# Side-chain choices in a nanobody against a UPF0235 protein

The target was UPF0235 protein H0T92_17755 from Pyrinomonadaceae, possibly one domain of it: MIACEERDGAIYFAVRVVPRAAQSVVIGEHDSVLRVKLAAPPVEGAANKELIRLLADVFGVPSRAVEITGGHTSKLKRVRVRGASRAALQNLAAVG

The starting binder was a nanobody: QVQLQESGGGLVQAGGSLRLSCAASGRTFSAYNIGWFRQAPGKEREFVATIRWNGGSTYYTDSVKGRFTISRDNAKNTVYLQMNSLKPDDTAVYYCAALRLGIRDYTTPENYDYWGQGTQVTVSS

In silico complex, binder last:
């Protein structure tokens, strides 16, 4: 299961990112953390922008509903997604 | 893994309708975008329709727009392709396939991880 908090219509969780991938893709869960590959160079702004795009796409929410709340310069990022649920997030764990 | 099984194919006269089903077993179906492809004899497999895992967005190749409708029931792990106003040119083996979340290009068969066995649709004039 992915470690998360759900409150006020939003879900809060950590994501470990792997940059420089050929395609952005959800990998699944490892050690209670969501893992993703990002088709972005390993520069901070590019990876963050691509993560927001990926999560917005995956959860079917607008980009403005996705916020990186911590770890902007780290491969382990904390995010908030408005309009997403704990159940939707946990379905991503089953991908891997 | 996801195992996919198509059903609902058959012989139908032009102008008729068929409903294809794509049933999944194994891992949850709800974690994949699902696409339908078709392959006529002597042709390459071509994209027909896709539906996103959350049931929101659907996309169709131009030749089937207005005639085909894709839908999904995640509780039953099933995706449907309703095929109306069928034409002889729709004759093909129809395949459902599962695309991992994040991949943008849903029209390229090589991007899909899991495939069904296919179901034959034959439209006679």
């Amino acid at each position: 299961m992915i470690a998360c908090e759900e409150r006020d219509g939003a879900i809060y969780f950590a994501v470990r990112v792997v940059p420089r991938a050929a395609q952005s893709v959800v990998i699944g869960e490892h050690d209670s953390v969501l893992r993703v590959k990002l088709a972005a160079p390993p520069v901070e702004g590019a990876a963050n922008k691509e993560l927001i795009r990926l999560l917005a796409d995956v959860f079917g929410v607008p980009s403005r509903a996705v916020e990186i709340t911590g770890g902007h310069t780290s491969k382990l990022k904390r995010v908030r997604v408005r309009g997403a649920s704990r159940a939707a997030l946990q379905n991503l764990a089953a991908v891997g | 893994q996801v195992q996919l099984q198509e059903s609902g194919g058959g012989l139908v006269q032009a102008g008729g309708s068929l409903r294809l089903s794509c049933a999944a077993s194994g891992r949850t179906f709800s974690a994949y975008n699902i696409g339908w492809f078709r392959q006529a004899p002597g042709k390459e497999r071509e994209f027909v329709a896709t539906i996103r895992w959350n049931g929101g967005s659907t996309y169709y190749t131009d030749s089937v727009k207005g005639r085909f409708t894709i839908s999904r029931d995640n509780a039953k792990n099933t995706v449907y392709l309703q095929m109306n106003s069928l034409k002889p040119d729709d004759t093909a083996v129809y395949y459902c396939a599962a695309l991992r979340l994040g991949i943008r290009d849903y029209t390229t068969p090589e991007n899909y991880d899991y495939w069904g066995q296919g179901t034959q649709v034959t439209v006679s004039s």

The site comprised a strand carrying target Val25 and Val26, the loop before it, and helical stretches around target Asp57 and Asn91. In the binder's CDR1, Thr28 rested on target Ala94. In CDR2, Arg52 formed a salt bridge with target Asp57, and Trp53 lay against target Val58, Ala88 and Leu92. CDR3 hydrogen-bonded to the backbone of target Ser24 and Val26.

All structures and binding effects here were predicted by a model, and none was measured. Numbering runs sequentially along each chain, without an antibody scheme. Each variant was compared with the best design so far, called the parent.

## The loops facing the helices

The first variant changed alanine 31 to valine, tyrosine 32 to leucine and leucine 101 to valine. Ala31 had grazed target Asn91 and Val95, Tyr32 had no stable contact, and Leu101 had touched target Val58 and bonded to the Val26 backbone. It scored above the starting design and became the parent.

Val31 now packed on target Asn91 and Leu92, while Leu32 brushed Val95. Val101 kept the backbone bond and nestled among target Val26, Val58 and Val95. Binder Trp53 shifted to target Phe59, and binder Asn54 and Asn111 reached target Gly60 and Gln23, respectively. Compact hydrophobic groups probably suited this nonpolar patch, though no substitution could be credited alone.

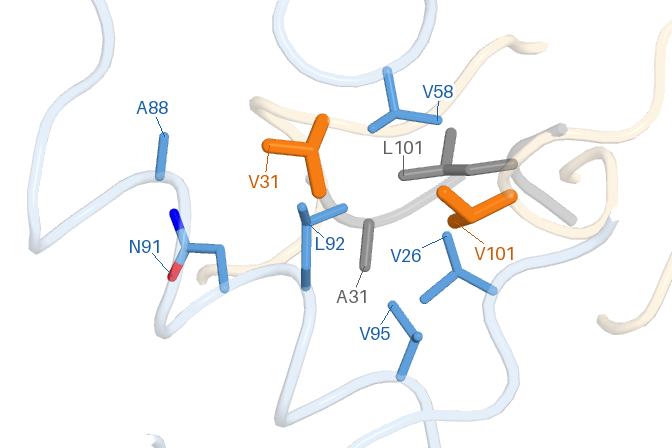
Leucine 101 to valine and alanine 31 to valine near target Val26, Val58, Asn91 and Val95, with old side chains gray, new ones orange and target residues blue. These views use one predicted model apiece and draw its polar contacts as dashes; the text counts only contacts that most of the models share.

Next came arginine 27 to leucine and tryptophan 53 to tyrosine. Arg27 had skimmed target Asn91, and Trp53 had rested on target Phe59. The variant scored far below the parent. Leu27 reached target Ala94, and Tyr53 touched target Val58 and hydrogen-bonded to the Val58 and Phe59 backbone. Those gains may not have replaced the broad indole surface.

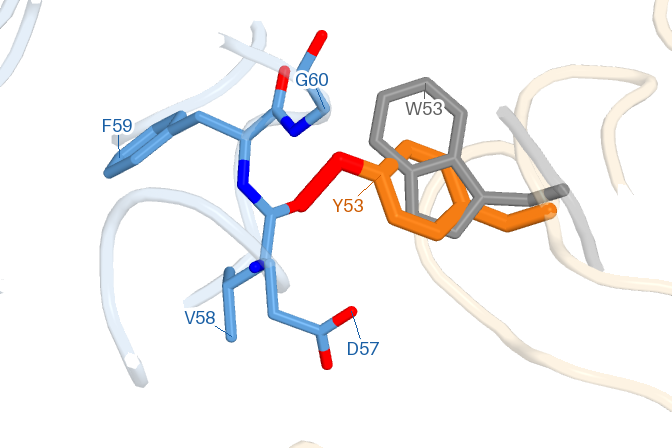
Tryptophan 53 to tyrosine beside target Val58, Phe59 and Gly60.

Serine 30 to arginine and arginine 52 to threonine replaced a hydrogen-bond partner of target Asn91 and the salt-bridge partner of target Asp57. The score fell far below the parent's. Neither new residue held a contact, and binder Thr28 left target Ala94 and Val95. Binder Val31 and Trp53 found other partners, apparently too little to offset the lost polar links.

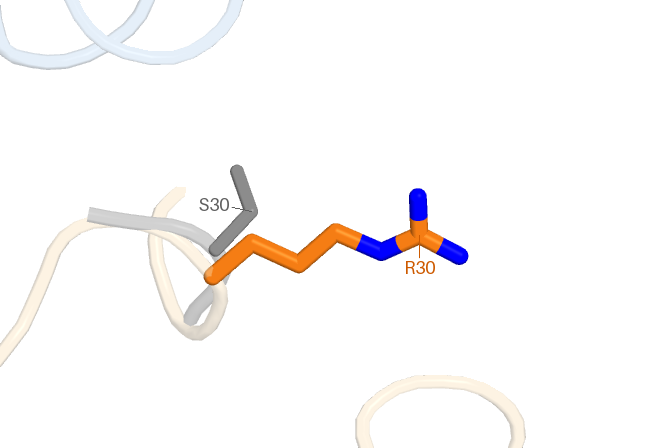
Serine 30 to arginine, with the old binder laid onto the new pose and no target residue near enough to draw.

Another variant combined arginine 52 to glutamine, tryptophan 53 to phenylalanine and isoleucine 103 to histidine. The old residues had engaged target Asp57, Phe59, and the Gln23–Val25 stretch, respectively. It scored far below the parent, with no reliable binding pose. Losing a charge and two nonpolar surfaces together may have been too much.

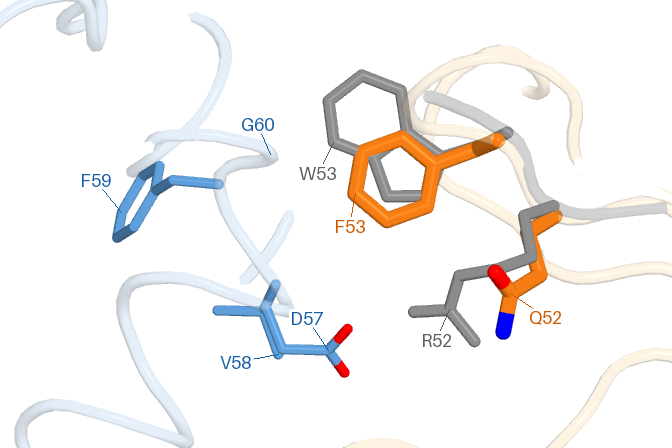
Tryptophan 53 to phenylalanine and arginine 52 to glutamine, laid onto the parent's pose near target Asp57 and Phe59.

Tryptophan 53 to phenylalanine was also tried with arginine 27 to lysine and glycine 102 to tyrosine. Trp53 had met target Phe59, Arg27 had grazed target Asn91, and Gly102 had lain lightly against target Ser24, Arg53, Leu54, Asp57 and Val58. This combination scored far below the parent and could not be placed with confidence. So enclosed a glycine probably left little room for a ring.

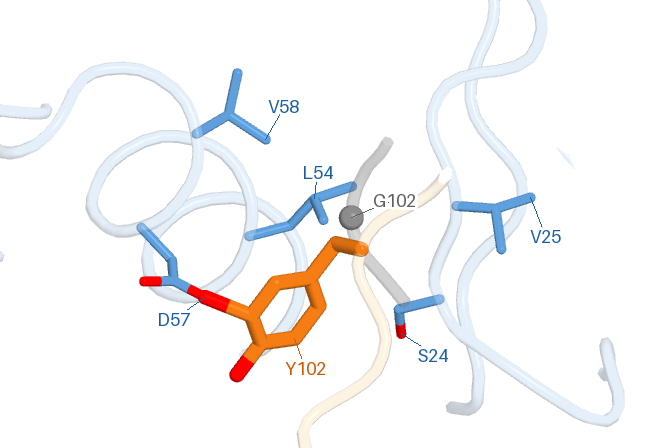
Glycine 102 to tyrosine among target Ser24, Leu54, Asp57 and Val58.

## The strand edge and its flanking contacts

Valine 101 to isoleucine and isoleucine 103 to leucine altered the residues touching target Val26, Val58 and Val95, and target Gln23 and Val25, respectively. Far below the parent in score, the variant had no dependable pose. Both substitutions preserved hydrophobicity, suggesting that size or branching mattered along the strand.

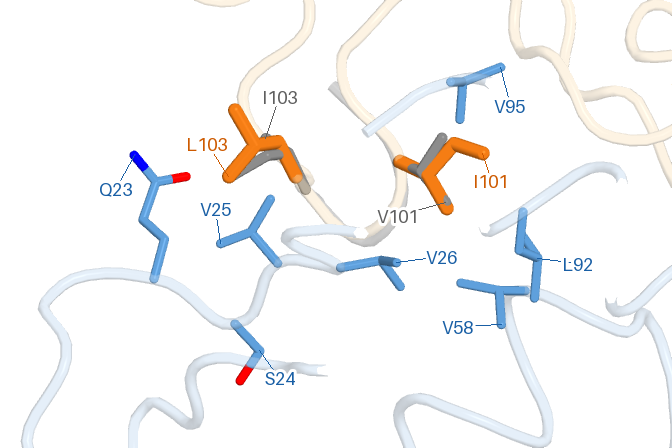
Valine 101 to isoleucine and isoleucine 103 to leucine near target Gln23, Val25, Val26 and Val58.

Valine 101 to isoleucine recurred with valine 31 to leucine and arginine 100 to glutamine. Besides Val101's nonpolar patch, this involved Val31's contact with target Asn91 and Leu92 and Arg100's faint touch on target Val25. It too scored far below the parent, and its placement was uncertain. Enlarging both valines may have crowded the interface.

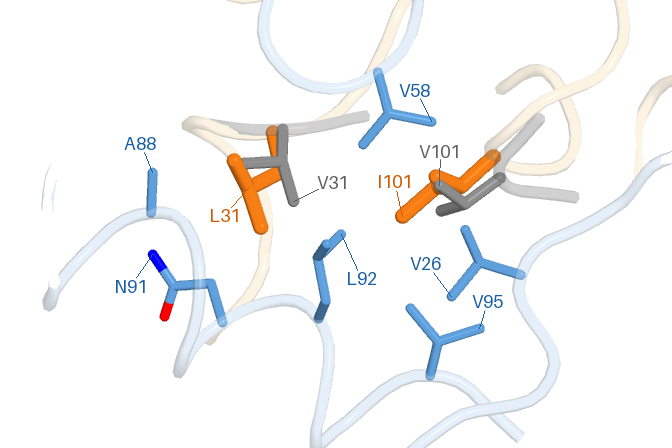
Valine 101 to isoleucine and valine 31 to leucine near target Val26, Leu92 and Val95.

The next substitutions were serine 30 to glycine, asparagine 54 to arginine and aspartate 105 to glycine. Ser30 had hydrogen-bonded to target Asn91 and Asn54 to the target Gly60 backbone, while Asp105 had brushed target Gln23. The result scored far below the parent, without a trustworthy pose. Lost hydrogen bonds and more flexible loops were both plausible causes.

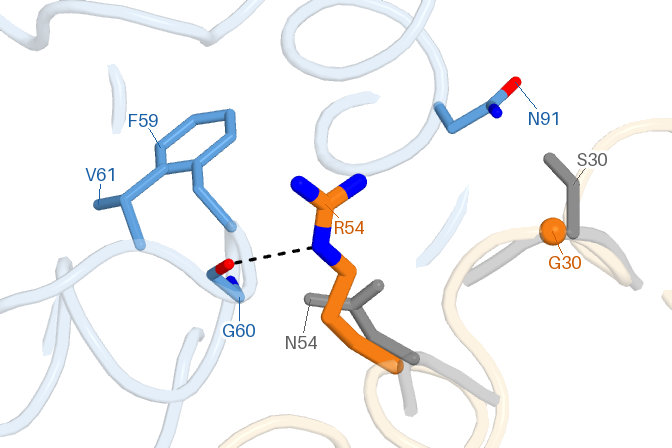
Asparagine 54 to arginine and serine 30 to glycine near target Gly60 and Asn91.

Threonine 28 to leucine changed the residue lying on target Ala94 and Val95, and asparagine 54 to alanine changed the one bonded to target Gly60. The pair scored far below the parent. Leu28 retained only target Ala94, Ala54 merely grazed target Phe59 and Gly60, and binder Ile103 lost target Val25. The missing hydrogen bond and looser packing probably both contributed.

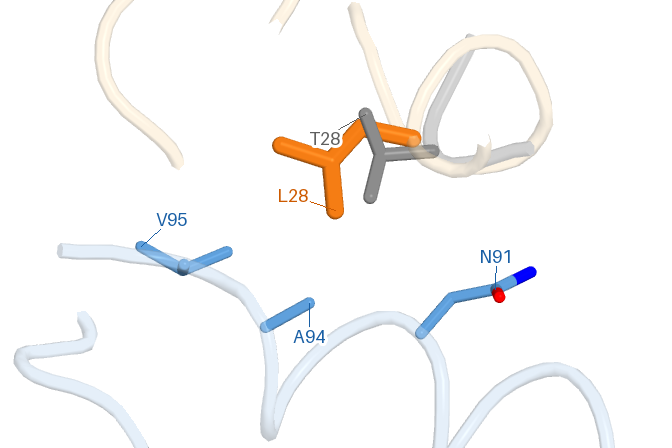
Threonine 28 to leucine beside target Asn91, Ala94 and Val95.

Arginine 52 to phenylalanine, arginine 104 to leucine and asparagine 111 to threonine followed. Arg52 had paired with target Asp57, Arg104 had lain against the like-charged target Arg53, and Asn111 had hydrogen-bonded to target Gln23. The score dropped far below the parent's, and no credible pose emerged. Any relief of charge repulsion was presumably outweighed by removing polar partners.

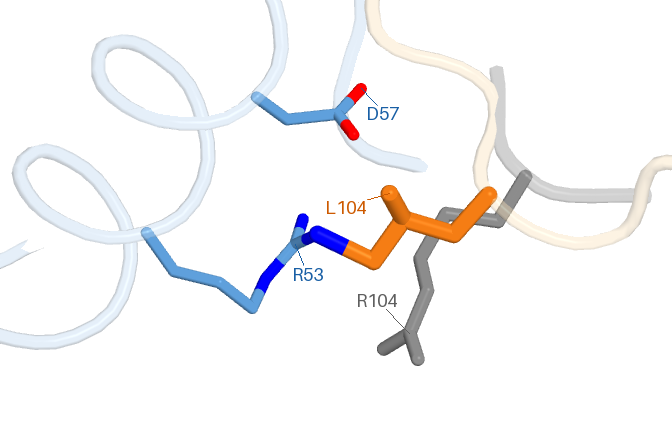
Arginine 104 to leucine near target Arg53 and Asp57.

Arginine 52 to tyrosine, again at the partner of target Asp57, was paired with valine 101 to leucine, in the patch around target Val26. This variant scored below the parent. Tyr52 found no lasting contact. Leu101 kept the backbone bond but exchanged target Val58 for Leu92, and binder Leu32 settled on target Val95. Leucine could evidently be accommodated, leaving the missing salt bridge as the likelier cause.

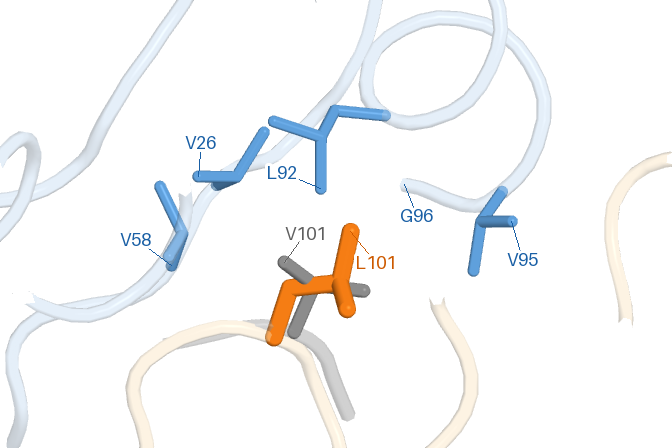
Valine 101 to leucine among target Val26, Val58, Leu92 and Val95.

## The rim and the CDR2 contacts

Threonine 107 to serine and aspartate 113 to alanine changed residues with no persistent target contact. The variant scored above the parent and replaced it. Neither new residue engaged the target, although binder Leu32 gained packing on target Val95 and binder Asn54 lost its packing on target Gly60. The contacts did not explain the improvement.

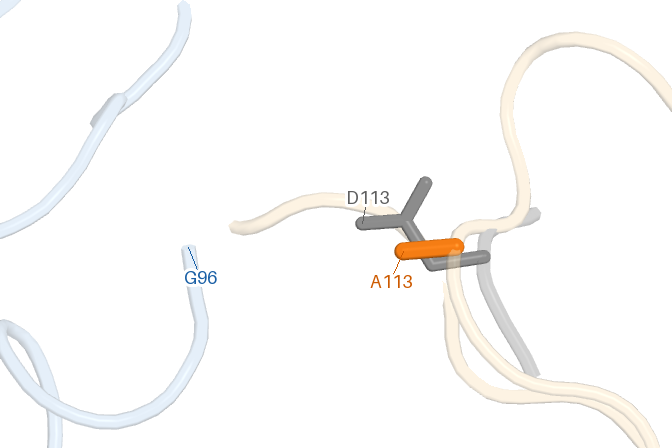
Aspartate 113 to alanine near target Gly96.

Isoleucine 103 to leucine and asparagine 111 to tryptophan both altered partners of target Gln23, with Ile103 also touching target Val25. They scored far below the new parent and left the pose unresolved. Both variants carrying Leu103 had now fared badly, although here a bulky ring replacing a hydrogen-bonding amide could also have been responsible.

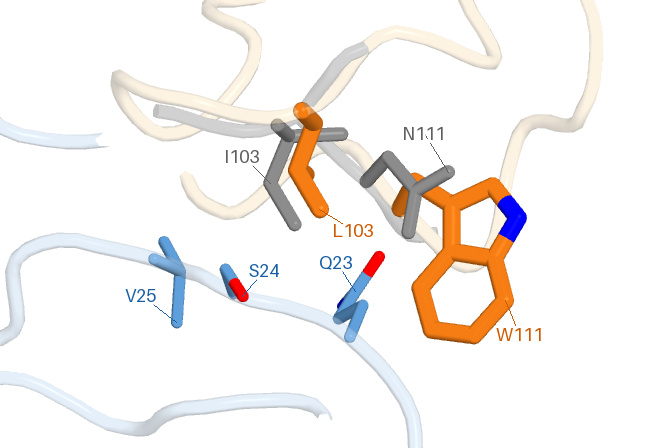
Isoleucine 103 to leucine and asparagine 111 to tryptophan near target Gln23, Ser24 and Val25.

Isoleucine 34 to methionine, made alone, changed a residue that did not steadily touch the target. It scored above the parent and was carried forward. Met34 also stayed clear of the target, but binder Arg52 added a hydrogen bond to the target Asp57 backbone, while binder Leu32 lost its packing on target Val95. Repacking beneath the loops may have positioned the arginine better.

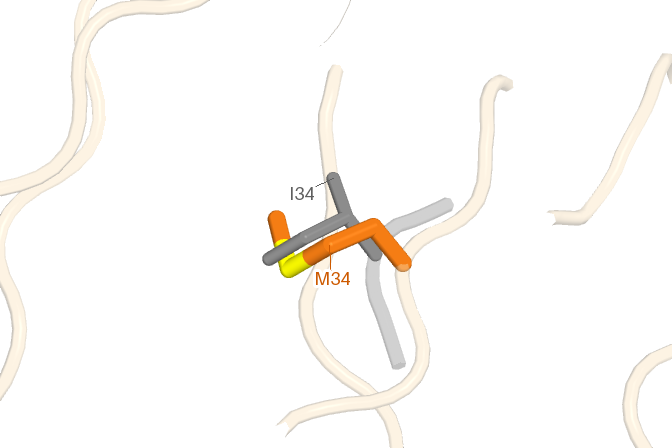
Isoleucine 34 to methionine, with no target residue near enough to draw.

Tryptophan 53 to methionine came with aspartate 105 to asparagine. Trp53 now lay on target Phe59 and Gly60, and Asp105 skimmed target Gln23. The variant's score was below the parent's. Asn105 kept that light touch, but Met53 only grazed target Val58. Binder Arg52 lost its backbone bond and binder Thr28 left target Ala94, although binder Leu32 regained target Val95. The large ring had probably helped seat CDR2.

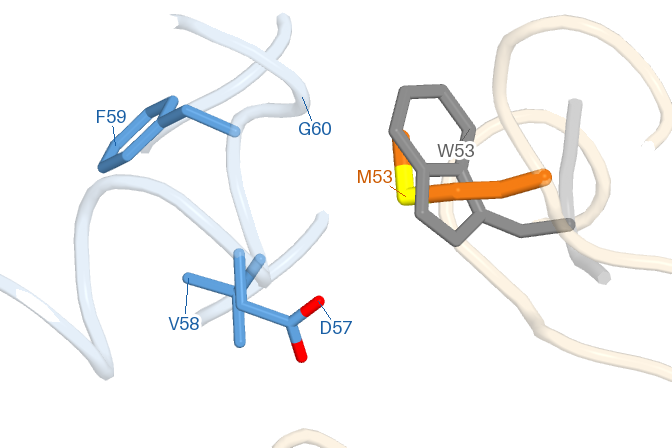
Tryptophan 53 to methionine beside target Val58, Phe59 and Gly60.

Arginine 52 to leucine changed only the residue holding target Asp57 by both side chain and backbone. It scored far below the parent, and Leu52 made no stable contact. This isolated the arginine's importance to predicted binding, most likely because an uncharged side chain could not pair with the carboxylate.

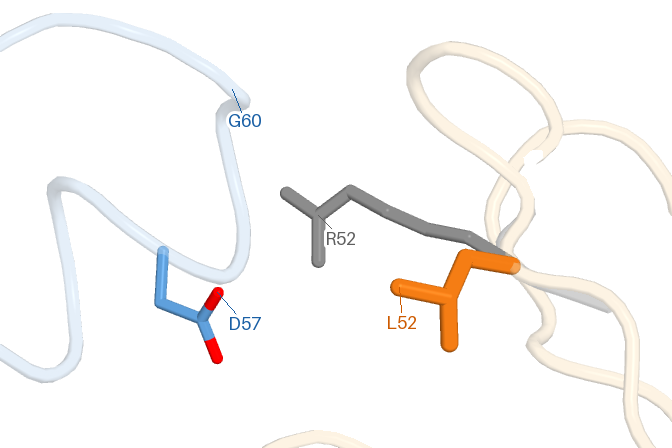
Arginine 52 to leucine near target Asp57 and Gly60.

Leucine 32 to proline and aspartate 105 to tryptophan replaced residues that lightly touched target Val95 and Gln23, respectively. The variant scored far below the parent and lacked a convincing pose. Proline may have distorted CDR1, or tryptophan may have crowded CDR3.

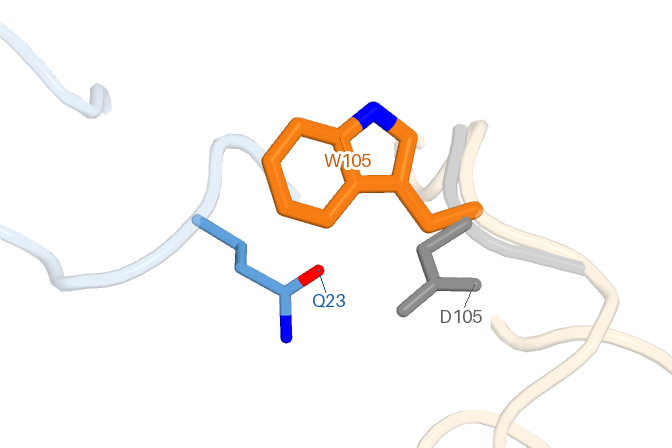
Aspartate 105 to tryptophan, laid onto the parent's pose near target Gln23.

## The assembled interface

The best design was the Met34 variant, which also carried Val31, Leu32, Val101, Ser107 and Ala113. It scored far above the starting design, with a confidently predicted interface.

Its sequence was: QVQLQESGGGLVQAGGSLRLSCAASGRTFSVLNMGWFRQAPGKEREFVATIRWNGGSTYYTDSVKGRFTISRDNAKNTVYLQMNSLKPDDTAVYYCAALRVGIRDYSTPENYAYWGQGTQVTVSS

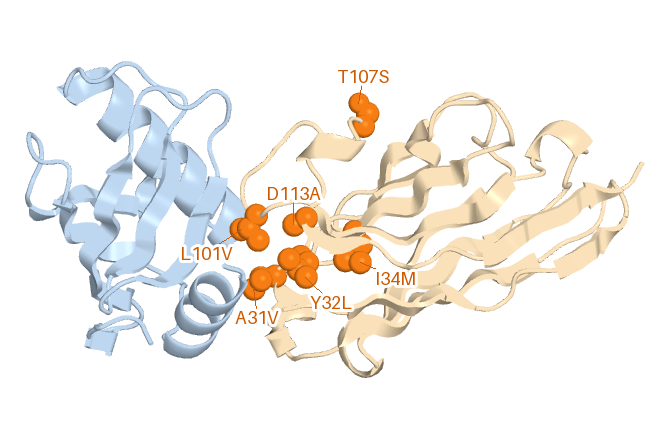
The final complex, with the target pale blue, the binder pale orange and side chains differing from the start as orange spheres.

The predictions most clearly favored arginine at binder position 52, opposite target Asp57, since every variant replacing it scored lower. They also favored tryptophan at 53 against target Phe59 and Gly60, though it was never changed alone.

Likewise on combined evidence, the nonpolar patch suited compact binder side chains: Thr28 on target Ala94 and Val95, Val31 on target Asn91 and Leu92, and Val101 among target Val26, Val58 and Val95, with its backbone paired to the strand. Binder Ile103 covered target Val25, while binder Asn111 supplied a hydrogen bond to target Gln23.

The predictions argued against removing the charge at binder position 52, shrinking the ring at 53, and, less certainly, adding bulk at 102, 105 or 111 or changing the branching at 101 and 103. Modest substitutions just outside the interface, as at 34, could still improve predicted binding.